The target is Pancreas/duodenum homeobox protein 1, from Thermodesulfobacteriota.

Target sequence: MSPYGRIFTEDTLQTIFPPERTEAFFEALFGDAEEGSYDISLAYAGNRGQALDFELKLTQRPGKCLACNLTYGLPKVFSRHPVIDVNGIAQAVARAAGAPSADWEFGNTREISRELHVIPLTITLA

Starting binder sequence: GISRREFLKIQIELLEYEIEAKKEYVRELEEEGDEEELRENKRSLEKIKRPFEKRIRELEEELRNQ

Co-folded model of the target and the binder:
């Protein structure tokens, strides 16, 4: 496990992006968090030097239809979304890693299964 | 800070994007997709279109009052 794997534990990632963000996201979008089809969570997938590979995981909620959403458009939307707050995620990651700042970039959505889509999020430490 | 106006516009844009993207995908399937996939996506479009349009109108009303 890389040194960053010891930093970016599940507990740390849930502090950076807690489950309450999903609720706030769907409350903003639909006026009712229960209308959301998936949960959003942050995961660490490794690094390439100072480029840290994270994922936003979209996990289907029971009885909902994740595949009914065209999630390939979400990277563009998430980049601007104040509840997702990707810049805030990147700066929290930088602080946890002991770096002064970080840049971020989303990749294209990947459909892992009908119940799981992932959006790559590369955070490059300064 | 993002203003309340900008916040509302982002929600409207997302809802509009979802409707238009699904319509576009259905159109592609009508031209070159298989029949079962077309049927499934037409049903999902029907499920989201009316509620999303209603939500857009609610958000637009709030936006006008800003």
């Amino acid at each position: 496990m890389s040194p960053y794997g010891r930093i970016f534990t599940e507990d740390t990632l849930q502090t950076i992006f807690p489950p309450e963000r999903t609720e706030a996201f769907f409350e903003a979008l639909f006026g009712d968090a229960e209308e959301g089809s998936y949960d959003i969570s942050l995961a660490y997938a490794g690094n390439r030097g100072q480029a840290l590979d994270f994922e936003l995981k979209l996990t289907q909620r029971p009885g909902k239809c994740l595949a009914c959403n065209l999630t390939y458009g979400l990277p563009k939307v998430f980049s601007r979304h104040p509840v997702i707050d990707v810049n805030g995620i990147a700066q929290a990651v930088a602080r946890a890693a002991g770096a002064p700042s970080a840049d971020w970039e989303f990749g294209n959505t990947r459909e892992i299964s009908r119940e799981l889509h992932v959006i790559p999020l590369t955070i490059t430490l300064a | 800070g993002i203003s309340r106006r900008e916040f509302l516009k982002i929600q409207i844009e997302l809802l509009e994007y979802e409707i238009e993207a699904k319509k576009e995908y259905v159109r592609e399937l009508e031209e070159e997709g298989d029949e079962e996939e077309l049927r499934e996506n037409k049903r999902s479009l029907e499920k989201i279109k009316r509620p999303f349009e209603k939500r857009i109108r609610e958000l637009e009303e709030e936006l006008r009052n800003q």

All structures and shifts in binding described here are computed predictions, not measurements.

The first step is K22L, in the binder's first helix. The lysine hydrogen-bonds to the backbone of target C68 and rests against target L70. The computed result is weaker binding, and the variant cannot be placed on the target with confidence. Leucine has no side-chain donor, so the missing hydrogen bond is a plausible cause. The starting sequence remains the working design.

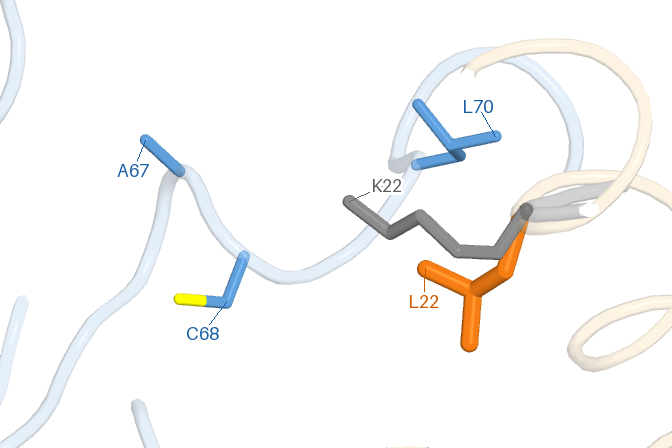
K22L laid onto the earlier pose near target A67, C68 and L70, with the old side chain gray, the new one orange and target residues blue. Only one of the repeated predictions is pictured each time, with dashes for its possible hydrogen bonds; the description keeps to bonds found in a majority of the models.

K22M replaces the same lysine, beside target C68 and L70, with a similarly long, flexible side chain. Against the working design, this variant loses heavily on predicted affinity. Again no reliable bound arrangement emerges. Methionine approximates lysine's shape without its charged tip, which suggests that reach and greasy bulk are not enough here.

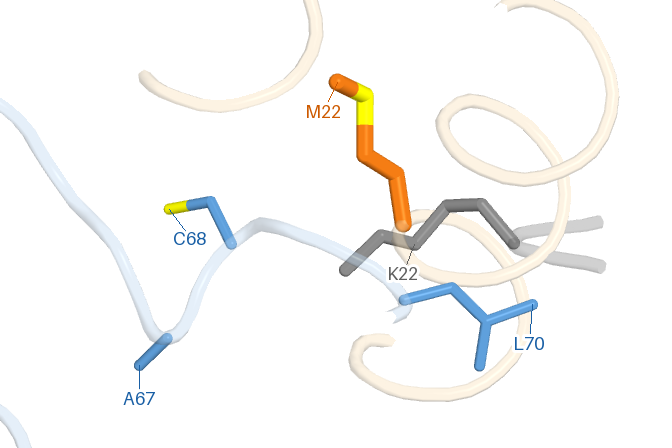
K22M with target A67, C68 and L70.

Y17T puts a small polar residue in place of a first-helix tyrosine that lies against target G73. If the binder acquires it, the complex is expected to be about as stable as before. Threonine still touches G73. Binder L14 and Y25 pick up target L74 and L70 respectively, while binder R55 loses its hydrogen bond to target A28. The aromatic ring seems dispensable, but the change is not carried forward.

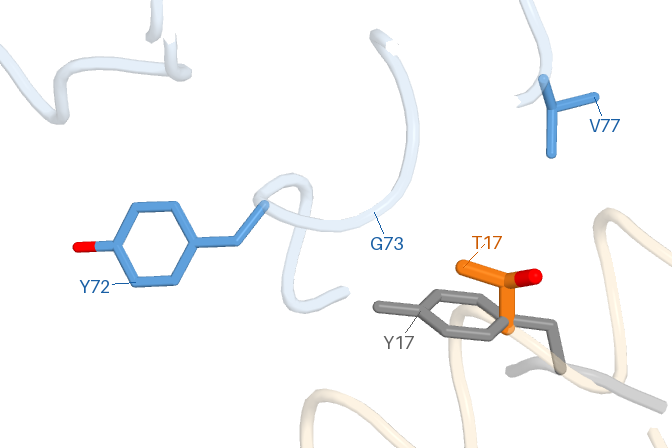
Y17T with target Y72, G73 and V77.

R55F moves to the second helix, where the arginine hydrogen-bonds to the backbone of target A28 and L29 and leans on F30. The variant's engagement with the target likely fades sharply. Its position on the target is too uncertain to read contacts from. Phenylalanine could in principle pack against F30, but it cannot donate to backbone carbonyls, and that may be what matters.

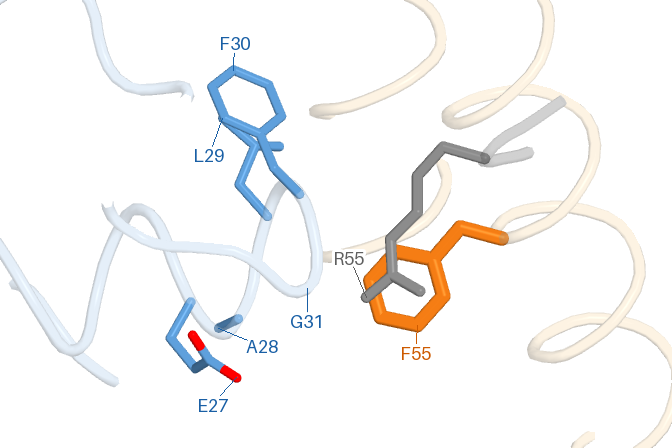
R55F with target E27, A28, L29, F30 and G31.

Y17E returns to the tyrosine over target G73 and makes it acidic. The computation gives much tighter binding. The glutamate forms a salt bridge with target R80, which already pairs with binder E13 one helical turn away. Binder E18 also gains hydrogen bonds to the backbone of target T71 and Y72, and binder Q11 settles against target H81. Since threonine made little difference here, the benefit probably comes from adding negative charge more than from removing the ring. Y17E enters the working design.

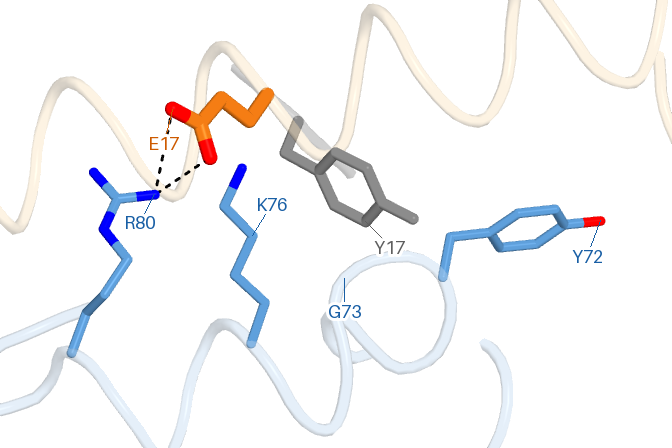
Y17E with target Y72, G73, K76 and R80.

P51L changes a second-helix proline that has no lasting contact with the target. Compared with the working design, the variant loses on predicted affinity. Leucine makes no steady contact either, so the contacts do not explain the result. Proline often bends a helix, and it may help position binder F52 and R55, but that is conjecture.

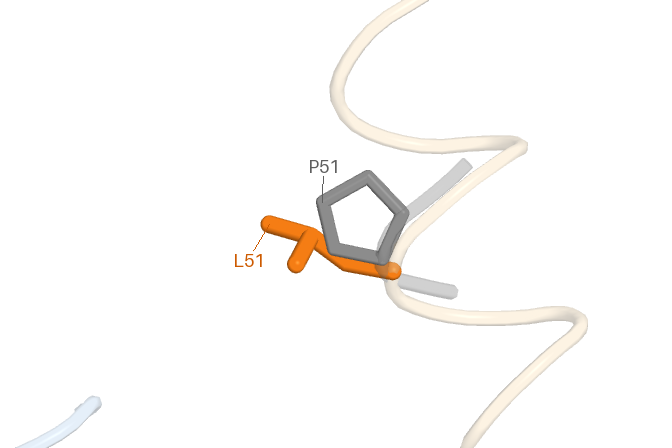
P51L, with no target residue near enough to be drawn.

E17R reverses the charge of the binder glutamate that pairs with target R80. With this change, the modelled complex is far less stable. The salt bridge is gone, and the arginine lies against target K76, another positive residue. Contacts shift along the helix too: binder I10 trades target P82 for H81, and binder F7 leaves target V83. Replacing attraction with repulsion is the likely cause.

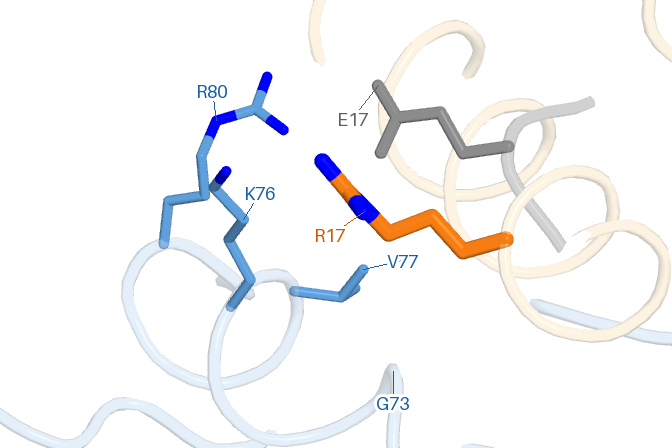
E17R with target G73, K76, V77 and R80.

Q11M alters a first-helix glutamine that touches target A28 and H81 and hydrogen-bonds to that histidine. Engagement with the target is predicted to fall steeply. Methionine keeps the packing and adds target P82, but the hydrogen bond disappears. Although the second helix gains some contact, binder L14 loses target V77 and binder L15 loses target L29 and F30. The amide may hold the first helix where these leucines fit well.

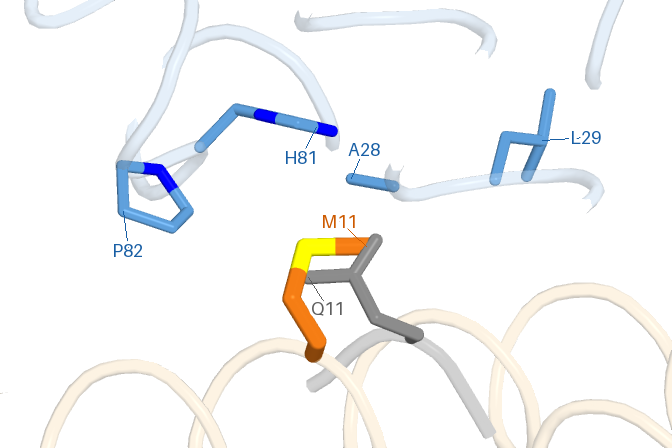
Q11M with target A28, L29, H81 and P82.

R55I substitutes a branched hydrocarbon for the arginine, which in the working design bonds to the backbone of target A28, L29 and F30 and lies against L29 and F30. Computed binding is much weaker, with no dependable placement of the binder. Like phenylalanine, isoleucine offers that backbone no side-chain hydrogen bond, which probably accounts for the loss.

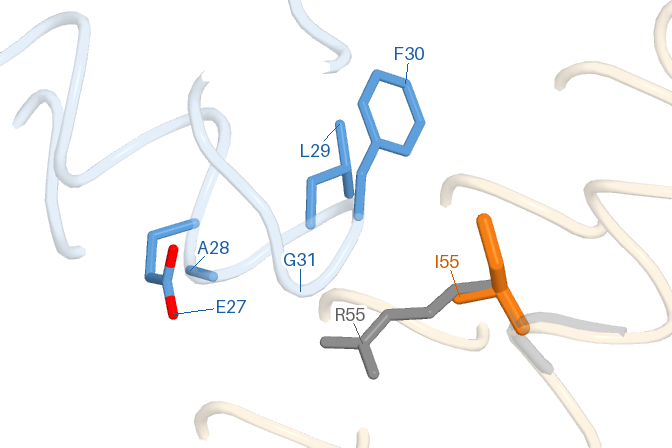
R55I laid onto the earlier pose, with target E27 through G31.

E13Y puts tyrosine in place of a first-helix glutamate that is salt-bridged to target R80. Set against the working design, it loses by a wide margin on predicted affinity. The tyrosine hydrogen-bonds to target K76 instead, and binder E17 also loses its bridge to R80. The glutamates appear to hold that arginine together, so removing one can undo the other's interaction.

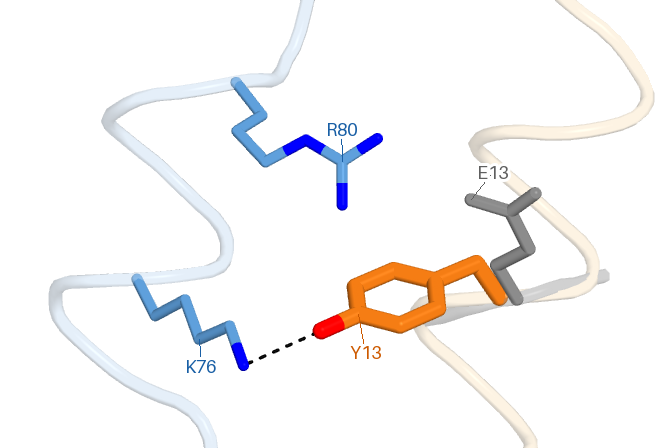
E13Y with target K76 and R80.

K22H revisits the binder lysine, which in the current working design rests on target Y72. Assuming the binder takes this change, the complex is predicted to be more stable. Histidine both packs against Y72 and hydrogen-bonds to it, and binder L14 gains contact with target R80. A flat ring with polar nitrogens plausibly suits tyrosine, offering a combination that leucine and methionine lack. K22H joins Y17E in the working design.

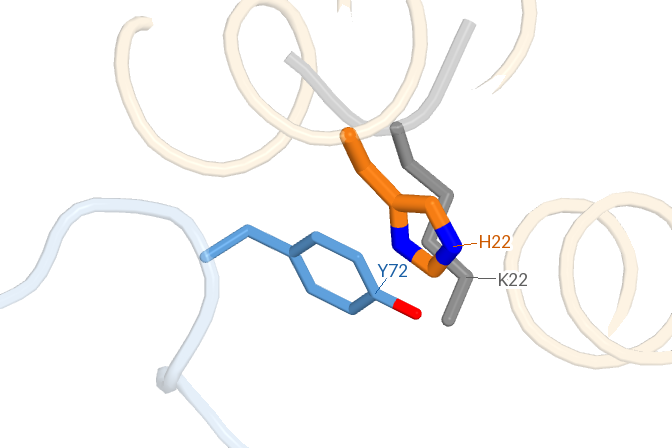
K22H with target Y72.

R55Q puts a shorter, neutral hydrogen-bond donor where arginine bonds to the backbone of target A28 and L29 and touches L29 and F30. The variant's hold on the target likely weakens greatly. Glutamine preserves the packing and the bond to L29 but not the one to A28, and binder L14 slips off target R80. These target residues end a helix, where exposed carbonyls tend to welcome positive charge, so arginine's charge and reach may both count.

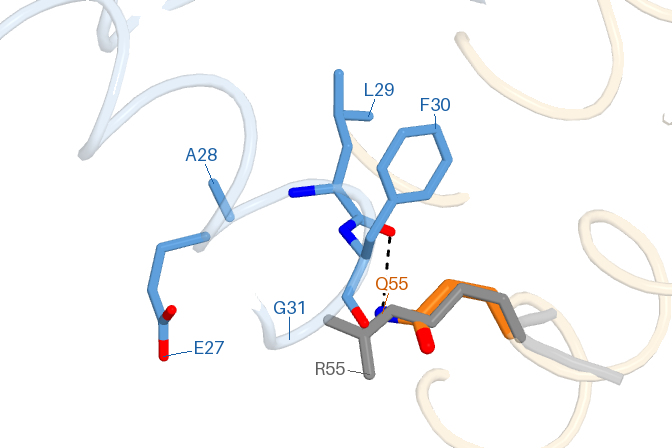
R55Q with target E27 through G31.

E18Q turns a first-helix carboxylate into an amide. The glutamate touches target L70 and Y72 and hydrogen-bonds to the backbone of T71, Y72 and G73. Binding is computed to be far weaker. Glutamine bonds to the backbone of target N69 instead and lies against L70, G73, L74 and V77, while binder Q11 and L15 lose some packing. A carboxylate accepts hydrogen bonds at both oxygens, so swapping one for a donor probably spoils the match to this loop's backbone NH groups.

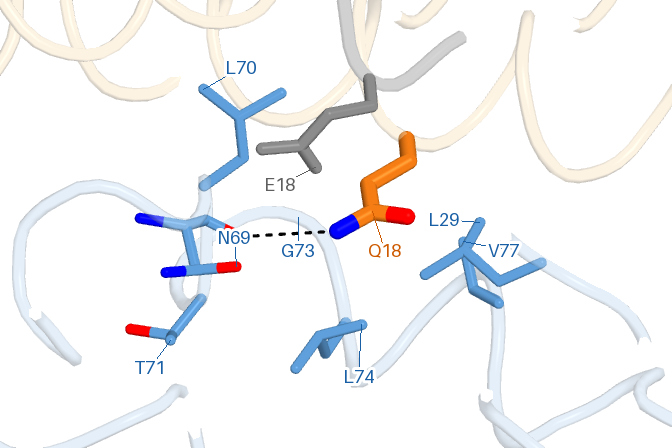
E18Q with target N69, L70, T71, G73, L74 and V77.

R55N places a still shorter amide at the arginine that reaches the backbone of target A28 and L29. Against the working design, the variant falls far behind in predicted affinity. Asparagine touches target F30 but makes none of the backbone bonds, and a new contact between binder E18 and target T71 evidently does not compensate. Polarity seems of little use here without length and charge.

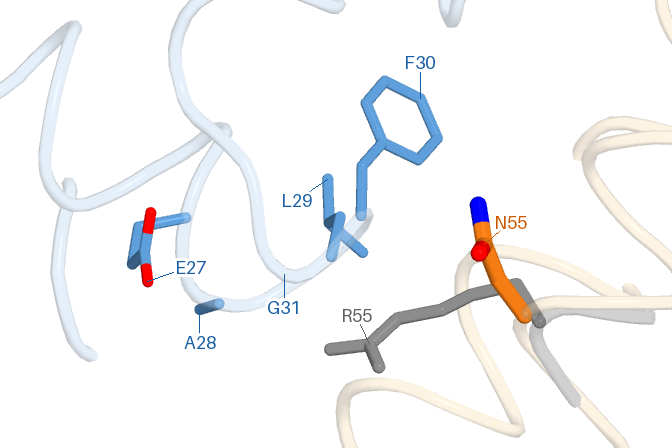
R55N with target E27 through G31.

F7Y adds a hydroxyl to a phenylalanine early in the first helix, nestled among target A28, P82 and V83. Should the binder acquire it, the complex is expected to be much less stable. Tyrosine keeps A28 and P82 but loses V83, and binder L14 parts from target R80. This nonpolar patch probably has neither room nor a good partner for the hydroxyl.

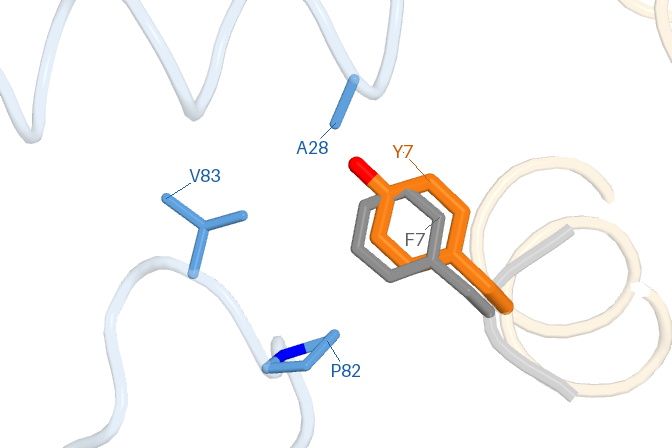
F7Y with target A28, P82 and V83.

F7P exchanges that same ring, against target A28, P82 and V83, for proline. Modelled engagement drops sharply, and no trustworthy bound structure is found. Proline cannot fill the ring's space and may also distort the helix, though this step cannot separate those effects.

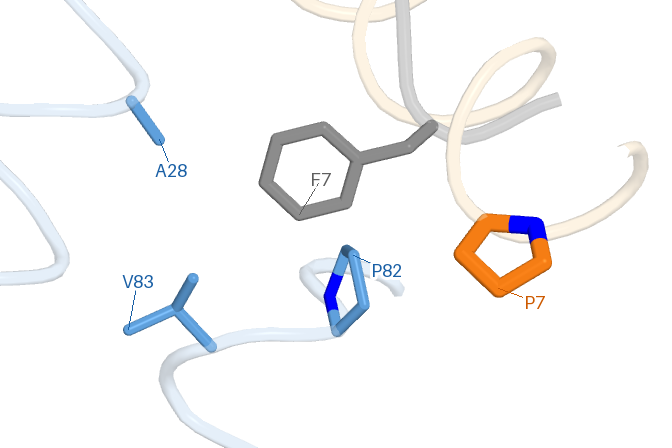
F7P with target A28, P82 and V83.

H22L replaces the binder histidine that touches and hydrogen-bonds to target Y72. The prediction is much weaker binding. Leucine still contacts Y72, and binder L45 joins it, but the hydrogen bonds to that tyrosine from binder positions 22 and 41 both vanish. As with the earlier leucine and methionine variants, nonpolar contact alone appears insufficient.

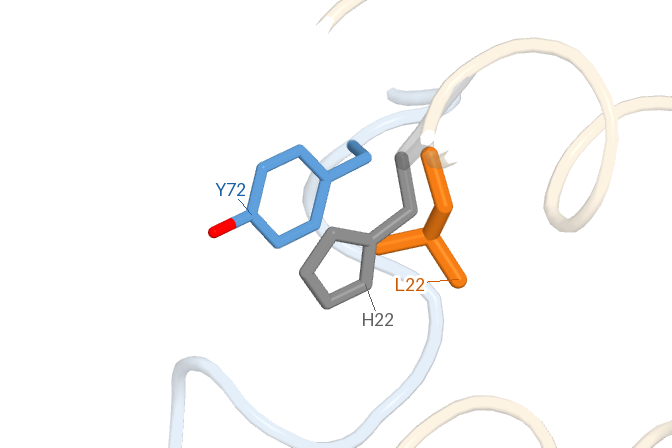
H22L with target Y72.

E17R is tried again, now with binder H22 present, replacing the glutamate bridged to target R80. Relative to the working design, it loses badly on predicted affinity. The arginine touches target K76 and V77, and binder L14 loses contact with R80. Its positive charge again sits close to K76, supporting repulsion and the lost salt bridge as the explanation in both backgrounds.

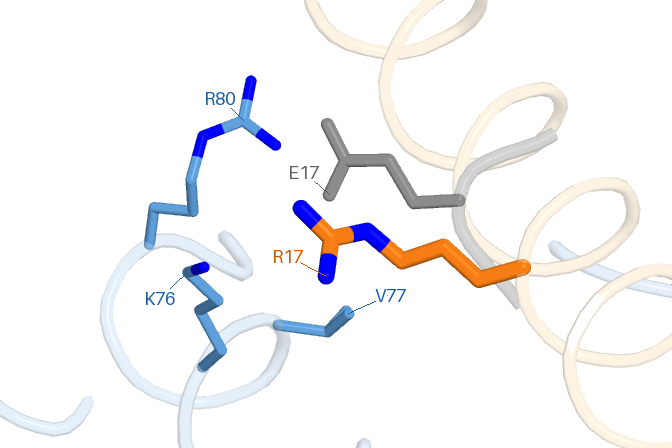
E17R with target K76, V77 and R80.

L14Q introduces a polar side chain in the middle of the first helix, where leucine meets target V77, R80 and H81. With it, the complex is predicted to be far less stable. Glutamine keeps V77 but exchanges R80 and H81 for target F25 and L29. Binder Q11 loses packing against target L29 and H81, as does binder E18 against target L70. Burying an amide among largely nonpolar neighbours is probably costly and may unsettle the surrounding fit.

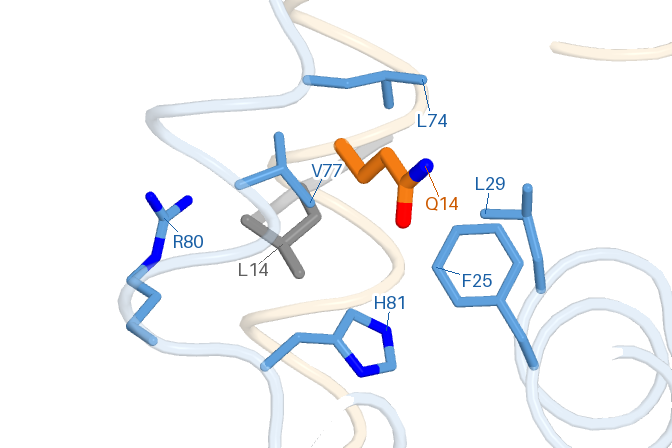
L14Q with target F25, L29, L74, V77, R80 and H81.

The best design overall is Y17E+K22H, which has a confidently modelled interface and is predicted to bind far better than the start.

Final binder sequence: GISRREFLKIQIELLEEEIEAHKEYVRELEEEGDEEELRENKRSLEKIKRPFEKRIRELEEELRNQ

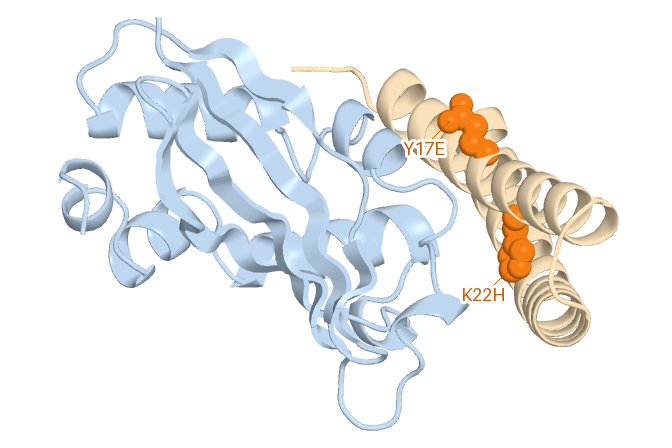
The whole final complex, with the target pale blue, the binder pale orange and the side chains changed by Y17E+K22H as orange spheres.

The predictions favor a binder whose first helix combines nonpolar packing with precisely placed polar groups. They favor phenylalanine at binder position 7 against target A28, P82 and V83, leucine at 14 against target V77, R80 and H81, and glutamine between them at 11 to hydrogen-bond to H81. Glutamates at binder positions 13 and 17 suit target R80, while one at 18 suits the backbone of the target's T71 to G73 loop. At binder position 22, histidine offers target Y72 both a ring and a hydrogen bond. On the second helix, arginine at 55 is preferred over every replacement tried, apparently for its long, charged reach to the backbone of target A28 and L29. Binder I2, I10, L15, A21, Y25, N41 and F52 also contact the target, but their preferences are untested.

The same predictions argue against positive charge at binder position 17, near target K76, against purely nonpolar side chains at 11, 22 and 55, and against removing the acids at 13 and 18. They also disfavor added polarity at 7 and 14, proline at 7, and leucine in place of binder P51, even though that position makes no steady contact with the target.